# Editing a minibinder against the CSL4 C-terminal domain

The surface covered by this binder consisted mostly of strands and loops, with a helical stretch alongside. It offered many nonpolar side chains, among them valines, isoleucines, prolines and a tryptophan, mixed with some polar and charged groups. The target was an exosome complex component CSL4 C-terminal domain-containing protein from Endopterygota, and the sequence used may be just one domain of it.

Target sequence: MEKNENDVTVVSVDSPKTPSILPKTGDIVTAKVTVVNPRMVQCVILCVGPSVLVRPYRGILKKEDIKATEKDKVDPYKCFRPSDVILARVLPMTEIHWYHLSTAENELGVAIATAEGSPQGVSMVPISWSEMQCPKTLVKESRKVARIIPEYINQTLFPMGDNNTNKLEEKKD

Starting minibinder, 64 residues: NEEFLSKEEYKEELKAIFKPIMKFQGIPEDIVDEVIDKYAIRTLEDKIFVFLLILAEAAKLRRQ

This is the structural model for those sequences.
Amino acid sequence: MEKNENDVTVVSVDSPKTPSILPKTGDIVTAKVTVVNPRMVQCVILCVGPSVLVRPYRGILKKEDIKATEKDKVDPYKCFRPSDVILARVLPMTEIHWYHLSTAENELGVAIATAEGSPQGVSMVPISWSEMQCPKTLVKESRKVARIIPEYINQTLFPMGDNNTNKLEEKKD
Amino acid sequence: NEEFLSKEEYKEELKAIFKPIMKFQGIPEDIVDEVIDKYAIRTLEDKIFVFLLILAEAAKLRRQ
């Protein structure tokens, strides 16, 4: 029986010398959507690559950053809903306190979503790259479904510049 | 209003969530079983953790 390393240890860690991981430009993050409106999507960043964060960070996904094409015709409500778990890439930062995100890659978008109006939070099944379906009611909902490539979560685009962290353990997978 | 689930019932619920997702994504479904059976998974917050573990295992297989 293997123990769960993300179980309680993240909350009860009292080792102040352990470096905190922060999202940085080019990282793949896992986030939970909190607000959707016609111009943007707000979310909480929970993971950077394979690592669960000690504390969450705020993310914003602008309408023009949702898809690579037809950016002015994207409807955020057809791509995301509150409580969706999404994969996104961190863009260069221009604001304090908000990480700007992109899903303008086919590999990014919704990974896990619950059926709208489900008080018990029934998870949907993807049926195309633009639709998911509740397995109990068979109702379909529009989503921008990520075309997931497992190696993507370990990817970072190193042109961010700062390499003082080269002494840290390399995380593969 | 809360459903009572044993640990085994909770694991089966997680498998039911992730197997169709991974099948659609072209990721082998047996990885879902391996991850969920291997780890002590206790809460719905673990869905994201389970998701990341599945991707990590899948990435290892694609390199072999």
């Amino acid at each position: 029986m293997e123990k769960n390393e993300n179980d309680v240890t993240v909350v009860s860690v009292d080792s102040p010398k352990t470096p905190s991981i922060l999202p940085k430009t080019g990282d793949i993050v896992t986030a939970k959507v909190t607000v959707v409106n016609p111009r943007m999507v707000q979310c909480v960043i929970l993971c950077v690559g394979p690592s669960v964060l000690v504390r969450p960070y705020r993310g914003i996904l602008k309408k023009e950053d949702i898809k690579a094409t037809e950016k002015d015709k994207v409807d955020p409500y057809k791509c995301f809903r509150p409580s969706d778990v999404i994969l996104a890439r961190v863009l260069p930062m221009t604001e304090i306190h908000w990480y700007h995100l992109s899903t303008a890659e086919n590999e990014l978008g919704v990974a896990i979503a619950t059926a709208e109006g489900s008080p018990q939070g029934v998870s949907m099944v993807p049926i195309s790259w633009s639709e998911m379906q509740c397995p109990k009611t068979l109702v379909k909902e529009s989503r921008k479904v990520a075309r997931i490539i497992p190696e993507y979560i370990n990817q970072t685009l190193f042109p961010m510049g700062d390499n003082n962290t080269n002494k840290l353990e390399e995380k593969k997978d | 209003n809360e459903e009572f689930l044993s640990k085994e019932e909770y694991k089966e619920e997680l498998k039911a969530i992730f197997k169709p997702i991974m099948k659609f994504q072209g990721i082998p479904e047996d990885i879902v079983d391996e991850v969920i059976d291997k780890y002590a998974i206790r809460t719905l917050e673990d869905k994201i953790f389970v998701f990341l573990l599945i991707l990590a295992e899948a990435a290892k297989l694609r390199r072999q």

All structures and binding effects described here were computed, and none were measured. Each variant was made from the running best and compared with it, beginning with the starting design.

## Q25R/A40I/K60R

Q25R/A40I/K60R was predicted to impair binding severely. Binder Q25, in helix 1, had rested against target W129 and I148 while hydrogen bonding to the backbone of target A146 and I148. Arginine kept only the bond to A146. The binder shifted, and although it picked up contacts elsewhere, its F51 lost touch with target L87 and I148.

Binder positions 40 and 60 had no lasting target contact before or after. That makes Q25R the likeliest culprit, perhaps because a longer, charged side chain could not reproduce the fit of the amide, but the edit was never tested alone.

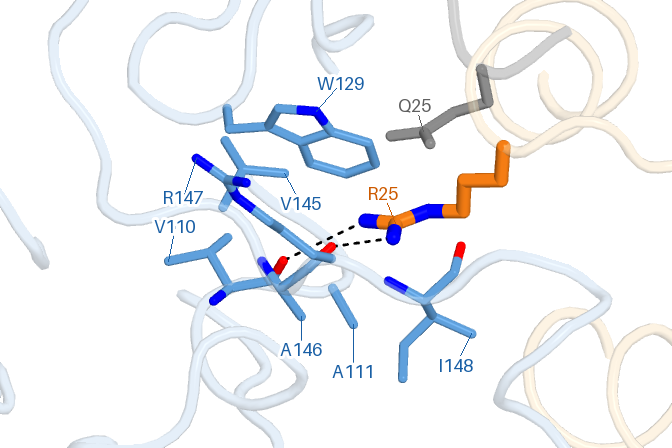
Q25R beside target W129, A146 and I148, with the old side chain in gray, the new one in orange and target residues in blue. Each close-up shows one of several predicted models, with close polar atoms joined by dashes; the text goes by what most predictions agree on, which may be fewer bonds.

## L52F

L52F gave a much poorer predicted binder. In binder helix 3, the leucine had leaned on target C47. Phenylalanine kept that contact and also reached target T30 and I153, but the binder moved. The ring may have been too bulky to fit without disturbing the rest of the helix: touching more residues does not necessarily mean fitting better.

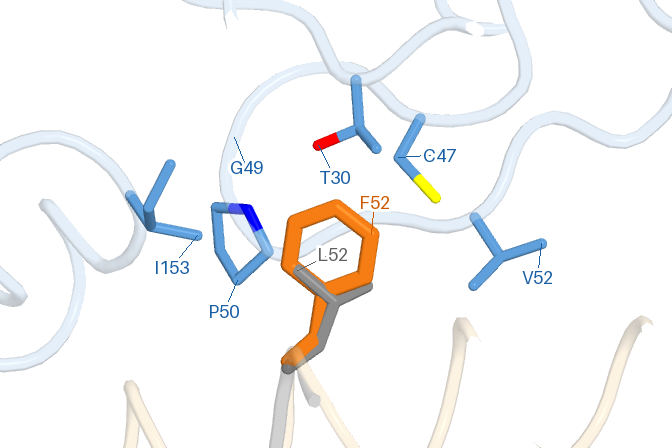
L52F near target T30, C47, P50 and I153.

## L55M

L55M was predicted to be tolerated, with little change in binding. Like the leucine it replaced in binder helix 3, methionine lay against target I148, P150 and I153. The pose adjusted, and binder F51 gained contact with target I153. A flexible nonpolar chain of similar size apparently did the same job, and the running best kept its leucine.

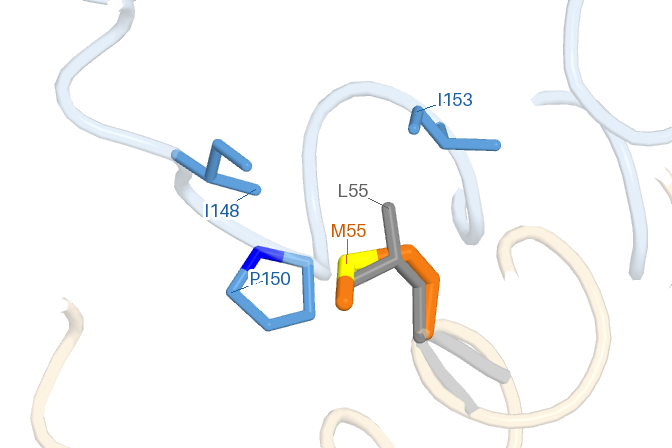
L55M with target I148, P150 and I153, the old binder superimposed on the new pose.

## F18V/D46V/L55Y

F18V/D46V/L55Y was predicted to be highly damaging. Binder F18, in helix 1, had touched target I112, which the shorter valine no longer reached. Binder Y55 kept the leucine's partners, and binder position 46 had no stable contact in either form. As the pose changed, binder I17 left target S123, and binder F51 left target L87 and A111. Lost packing at position 18 and extra bulk at 55 were both plausible causes, and this variant could not separate them.

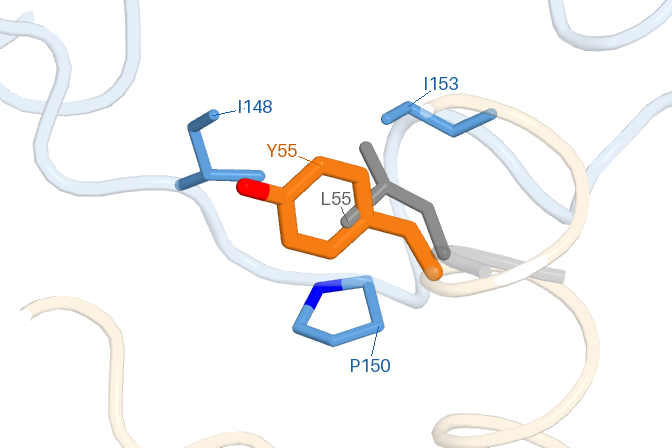
L55Y with target I148, P150 and I153, the old binder overlaid on the new pose.

## F24R

F24R was predicted to diminish binding sharply. The phenylalanine in binder helix 1 had stretched along target P126, I127, S128 and W129. With arginine there, the binder could not be placed reliably, so no new contacts could be read. A flat, nonpolar ring probably suited this proline- and tryptophan-lined strand far better than a charged group that is costly to remove from water.

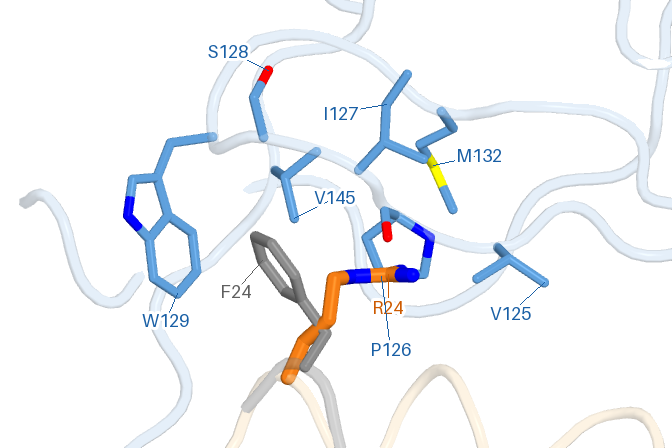
F24R overlaid on the earlier design's pose, beside target P126, I127, S128 and W129.

## K38A

K38A made the design a poorer predicted binder. Neither lysine nor alanine at this position in binder helix 2 touched the target consistently, yet the pose moved. The contacts did not explain the result.

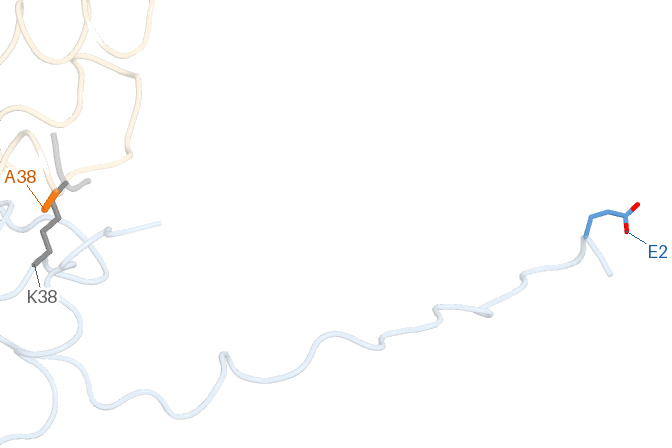
K38A with target E2.

## E3A/I27S/K60R

E3A/I27S/K60R was predicted to impair binding greatly. Of the original binder residues, only I27, in a loop, had a persistent partner, target P150. The variant had no dependable modelled placement. Replacing a nonpolar contact on a proline ring with a small hydroxyl group could account for this, though the other edits could not be ruled out, and K60R had also been part of an earlier damaging combination.

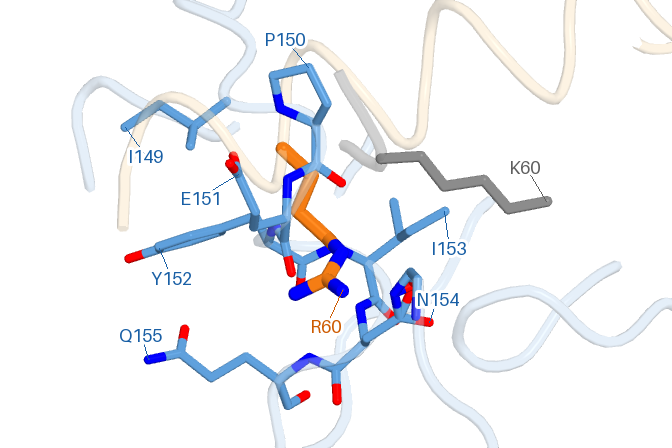
K60R overlaid on the earlier design's pose, with target P150, E151, I153 and N154.

## R42H/L52V/A59I

R42H/L52V/A59I left predicted binding about where it was. The binder's loop residue R42 had formed a salt bridge with target D7 and touched target V8, and histidine did neither. In helix 3, binder V52 added target T30 and P50 to the existing C47 contact, while binder I59 extended beyond target P150 and E151 to I153 and N154. Binder F49 also settled against target V52, and binder F51 against target T30.

Gains and losses may have cancelled, or each may have mattered little. None of the edits was carried forward from this variant.

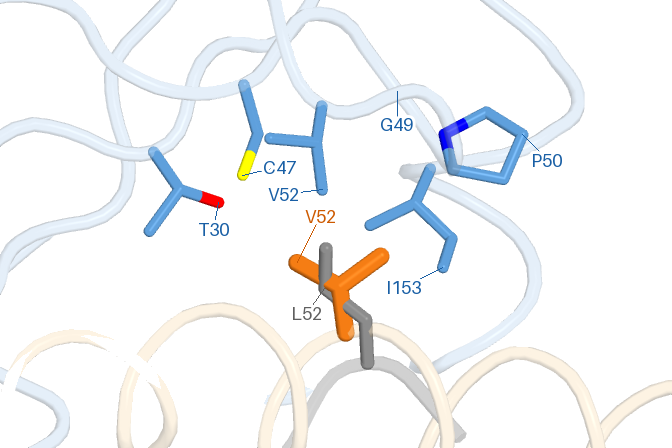
L52V near target T30, C47 and P50.

## Y39R/R42E/K60M

Y39R/R42E/K60M was predicted to be tolerated, but it did not displace the running best. Reversing the charge at binder position 42 removed the contacts with target D7 and V8, and the pose shifted. Binder positions 39 and 60 had no regular partner either way. R42 had now been replaced twice without a net cost, which suggested that its salt bridge was dispensable.

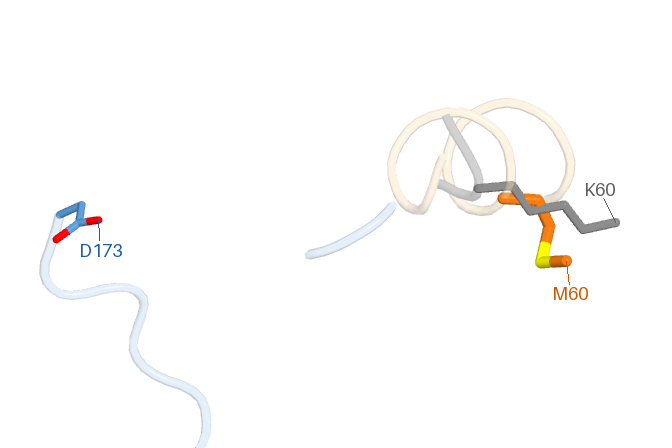
K60M with target D173.

## F24N

F24N produced a far poorer predicted binder. The ring that had covered target P126 through W129 was gone, and the modelled complex was again too uncertain to interpret. Asparagine is small and neutral, whereas arginine is long and charged. Their shared outcome therefore pointed to the loss of the binder's broad nonpolar face, more than to charge alone.

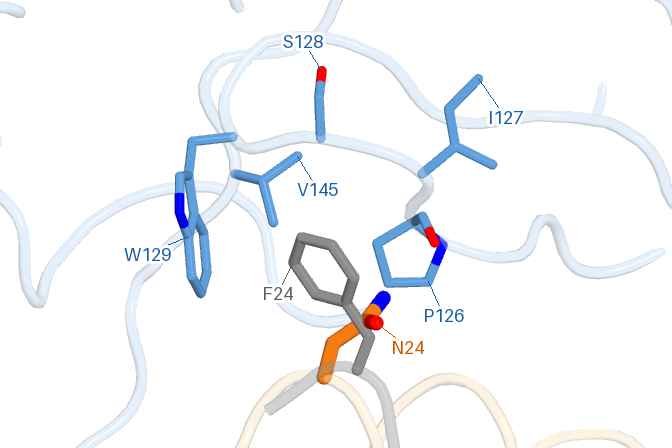
F24N overlaid on the earlier design's pose, beside target P126, I127, S128 and W129.

## F49L

F49L made essentially no difference to predicted binding. The phenylalanine in binder helix 3 had only grazed target V52, and leucine did likewise. The pose shifted and binder K47 gained a hydrogen bond to target S123, with no evident benefit. The edit was not kept.

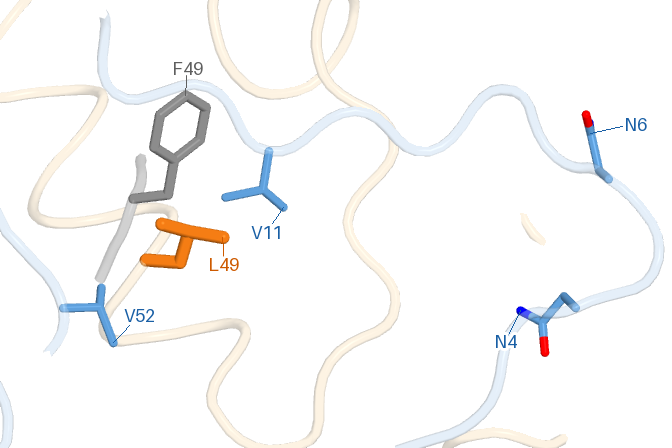
F49L with target N4, N6, V11 and V52.

## F49I

F49I was predicted to be tolerated, with no clear gain. Isoleucine also just brushed target V52, and the bond between binder K47 and target S123 appeared again. This lightly engaged position seemed to accept nonpolar side chains of different shapes. The starting design remained the running best.

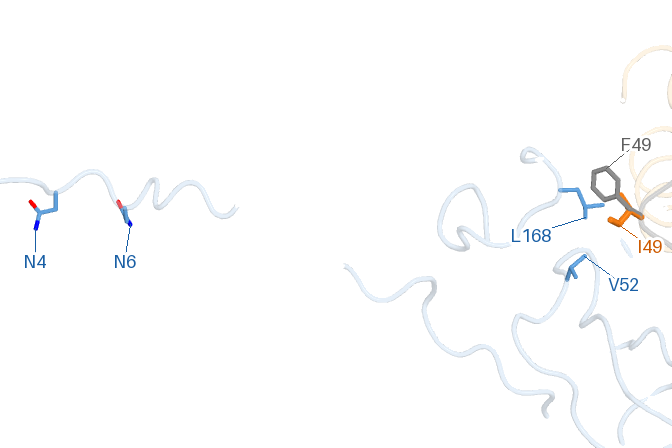
F49I with target N4, N6, V52 and L168.

## K47D/I48V/L52V

K47D/I48V/L52V was predicted to improve binding. All these edits lay in binder helix 3. Binder K47 had made only glancing contact with target I112 and S123, whereas aspartate formed a salt bridge with target K32. In the shifted pose, binder E45 paired with that lysine too. Binder V48 kept target V85 and added L46, and binder V52 met target T30, C47 and P50. Binder F49 gained target V52 and binder F51 gained target T30, while binder L55 lost target P150.

A reasonable reading is that the smaller valines let the helix settle differently while the acidic groups complemented the target's lysine. No single edit could be credited, and L52V had already appeared in a neutral combination. The whole set was carried forward as the new running best.

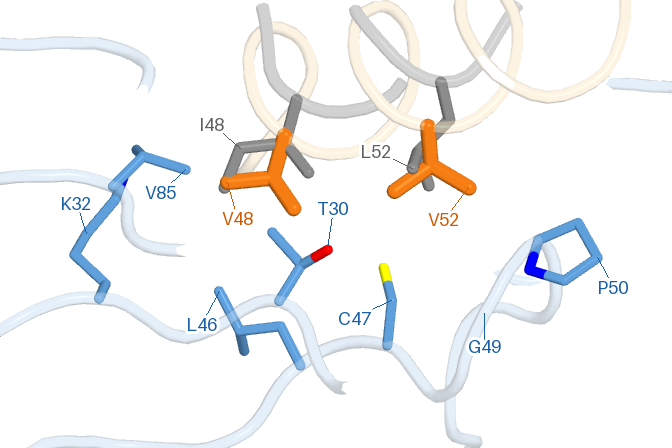
L52V and I48V among target T30, K32, L46, C47, P50 and V85.

## F24A/F51G/A56G

F24A/F51G/A56G was predicted to be severely damaging. Binder F24 had covered target P126 through W129, and binder F51, in helix 3, had contacted target T30, L87, A111, I112 and I148. Binder A56 had only skimmed target P50 and N154. No trustworthy pose emerged for the variant.

These edits stripped nonpolar surface from helices 1 and 3 and introduced glycines, which tend to destabilize a helix. The earlier edits at position 24 suggested that losing that ring might have been enough by itself.

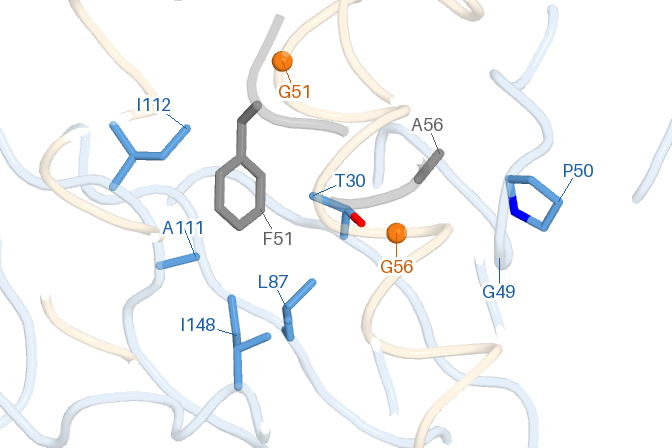
F51G and A56G with target T30, P50, L87, A111, I112 and I148.

## F51L

F51L was predicted to boost binding. Leucine retained the contacts with target A111 and I112 but gave up those with T30, L87 and I148. Farther along helix 3, binder A59 gained contact with target N154.

The reduced contact at position 51 did not itself explain the gain. Possibly the smaller side chain let the helix sit more comfortably while still covering nonpolar surface. Because it was made alone, this edit could be credited with the improvement, and it joined the running best.

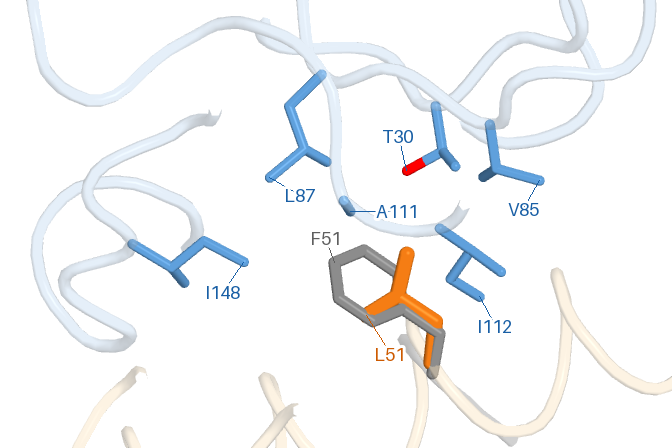
F51L among target T30, L87, A111, I112 and I148.

## V48S/F49N/A59M

V48S/F49N/A59M was predicted to diminish binding by a large margin. Binder V48 had rested on target L46 and V85, binder F49 on target C47 and V52, and binder A59 on target P150 and N154. The variant's position on the target was uncertain. Making neighbouring positions 48 and 49 polar probably spoiled their match to a nonpolar patch. Position 59 had accepted isoleucine in another combination, but a cost from methionine could not be excluded.

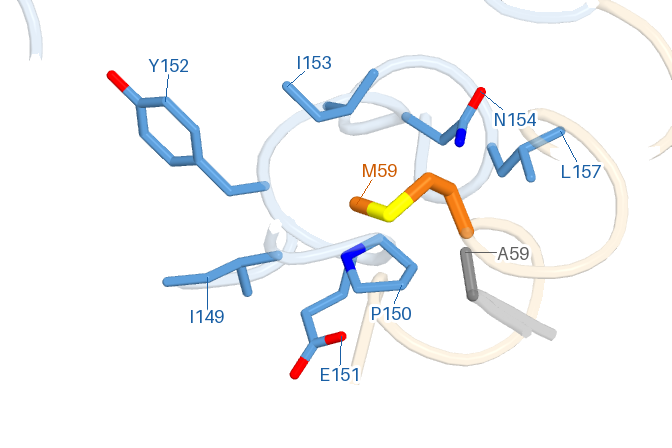
A59M overlaid on the earlier design's pose, with target P150, E151, I153 and N154.

## The design with K47D/I48V/F51L/L52V

The best design overall carried K47D/I48V/F51L/L52V, all in helix 3. It was a far better predicted binder than the starting design, and its interface was modelled with confidence.

Final sequence: NEEFLSKEEYKEELKAIFKPIMKFQGIPEDIVDEVIDKYAIRTLEDDVFVLVLILAEAAKLRRQ

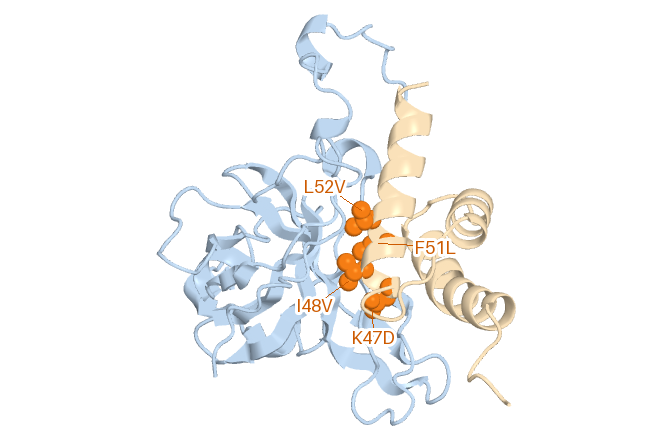
The whole final complex, with the target in pale blue, the binder in pale orange and side chains that differ from the start as orange spheres.

## What this target wants from a binder

In and just after helix 1, the predictions favored keeping the original contacts. The clearest case was binder F24, whose ring lay along target P126 through W129. Combined edits also supported, less directly, a glutamine at binder position 25 to bond with the backbone of target A146 and I148, a large nonpolar residue at 18 to reach target I112, and a nonpolar one at 27 against target P150.

In helix 3, the predictions favored moderately sized nonpolar side chains: leucine at binder position 51 against target A111 and I112, and leucine or methionine at 55 near target I148. Valines at binder positions 48 and 52 were favored as a set with aspartate at 47, which joined binder E45 opposite target K32. Binder position 49 accepted phenylalanine, leucine or isoleucine, and the salt bridge from binder R42 appeared optional.

The predictions argued against polar replacements for binder F24, phenylalanine at 52 and, for unexplained reasons, alanine at 38. With less certainty about the individual edits, they also disfavored arginine at 25, tyrosine at 55, glycines in helix 3 and polar side chains at 48 and 49.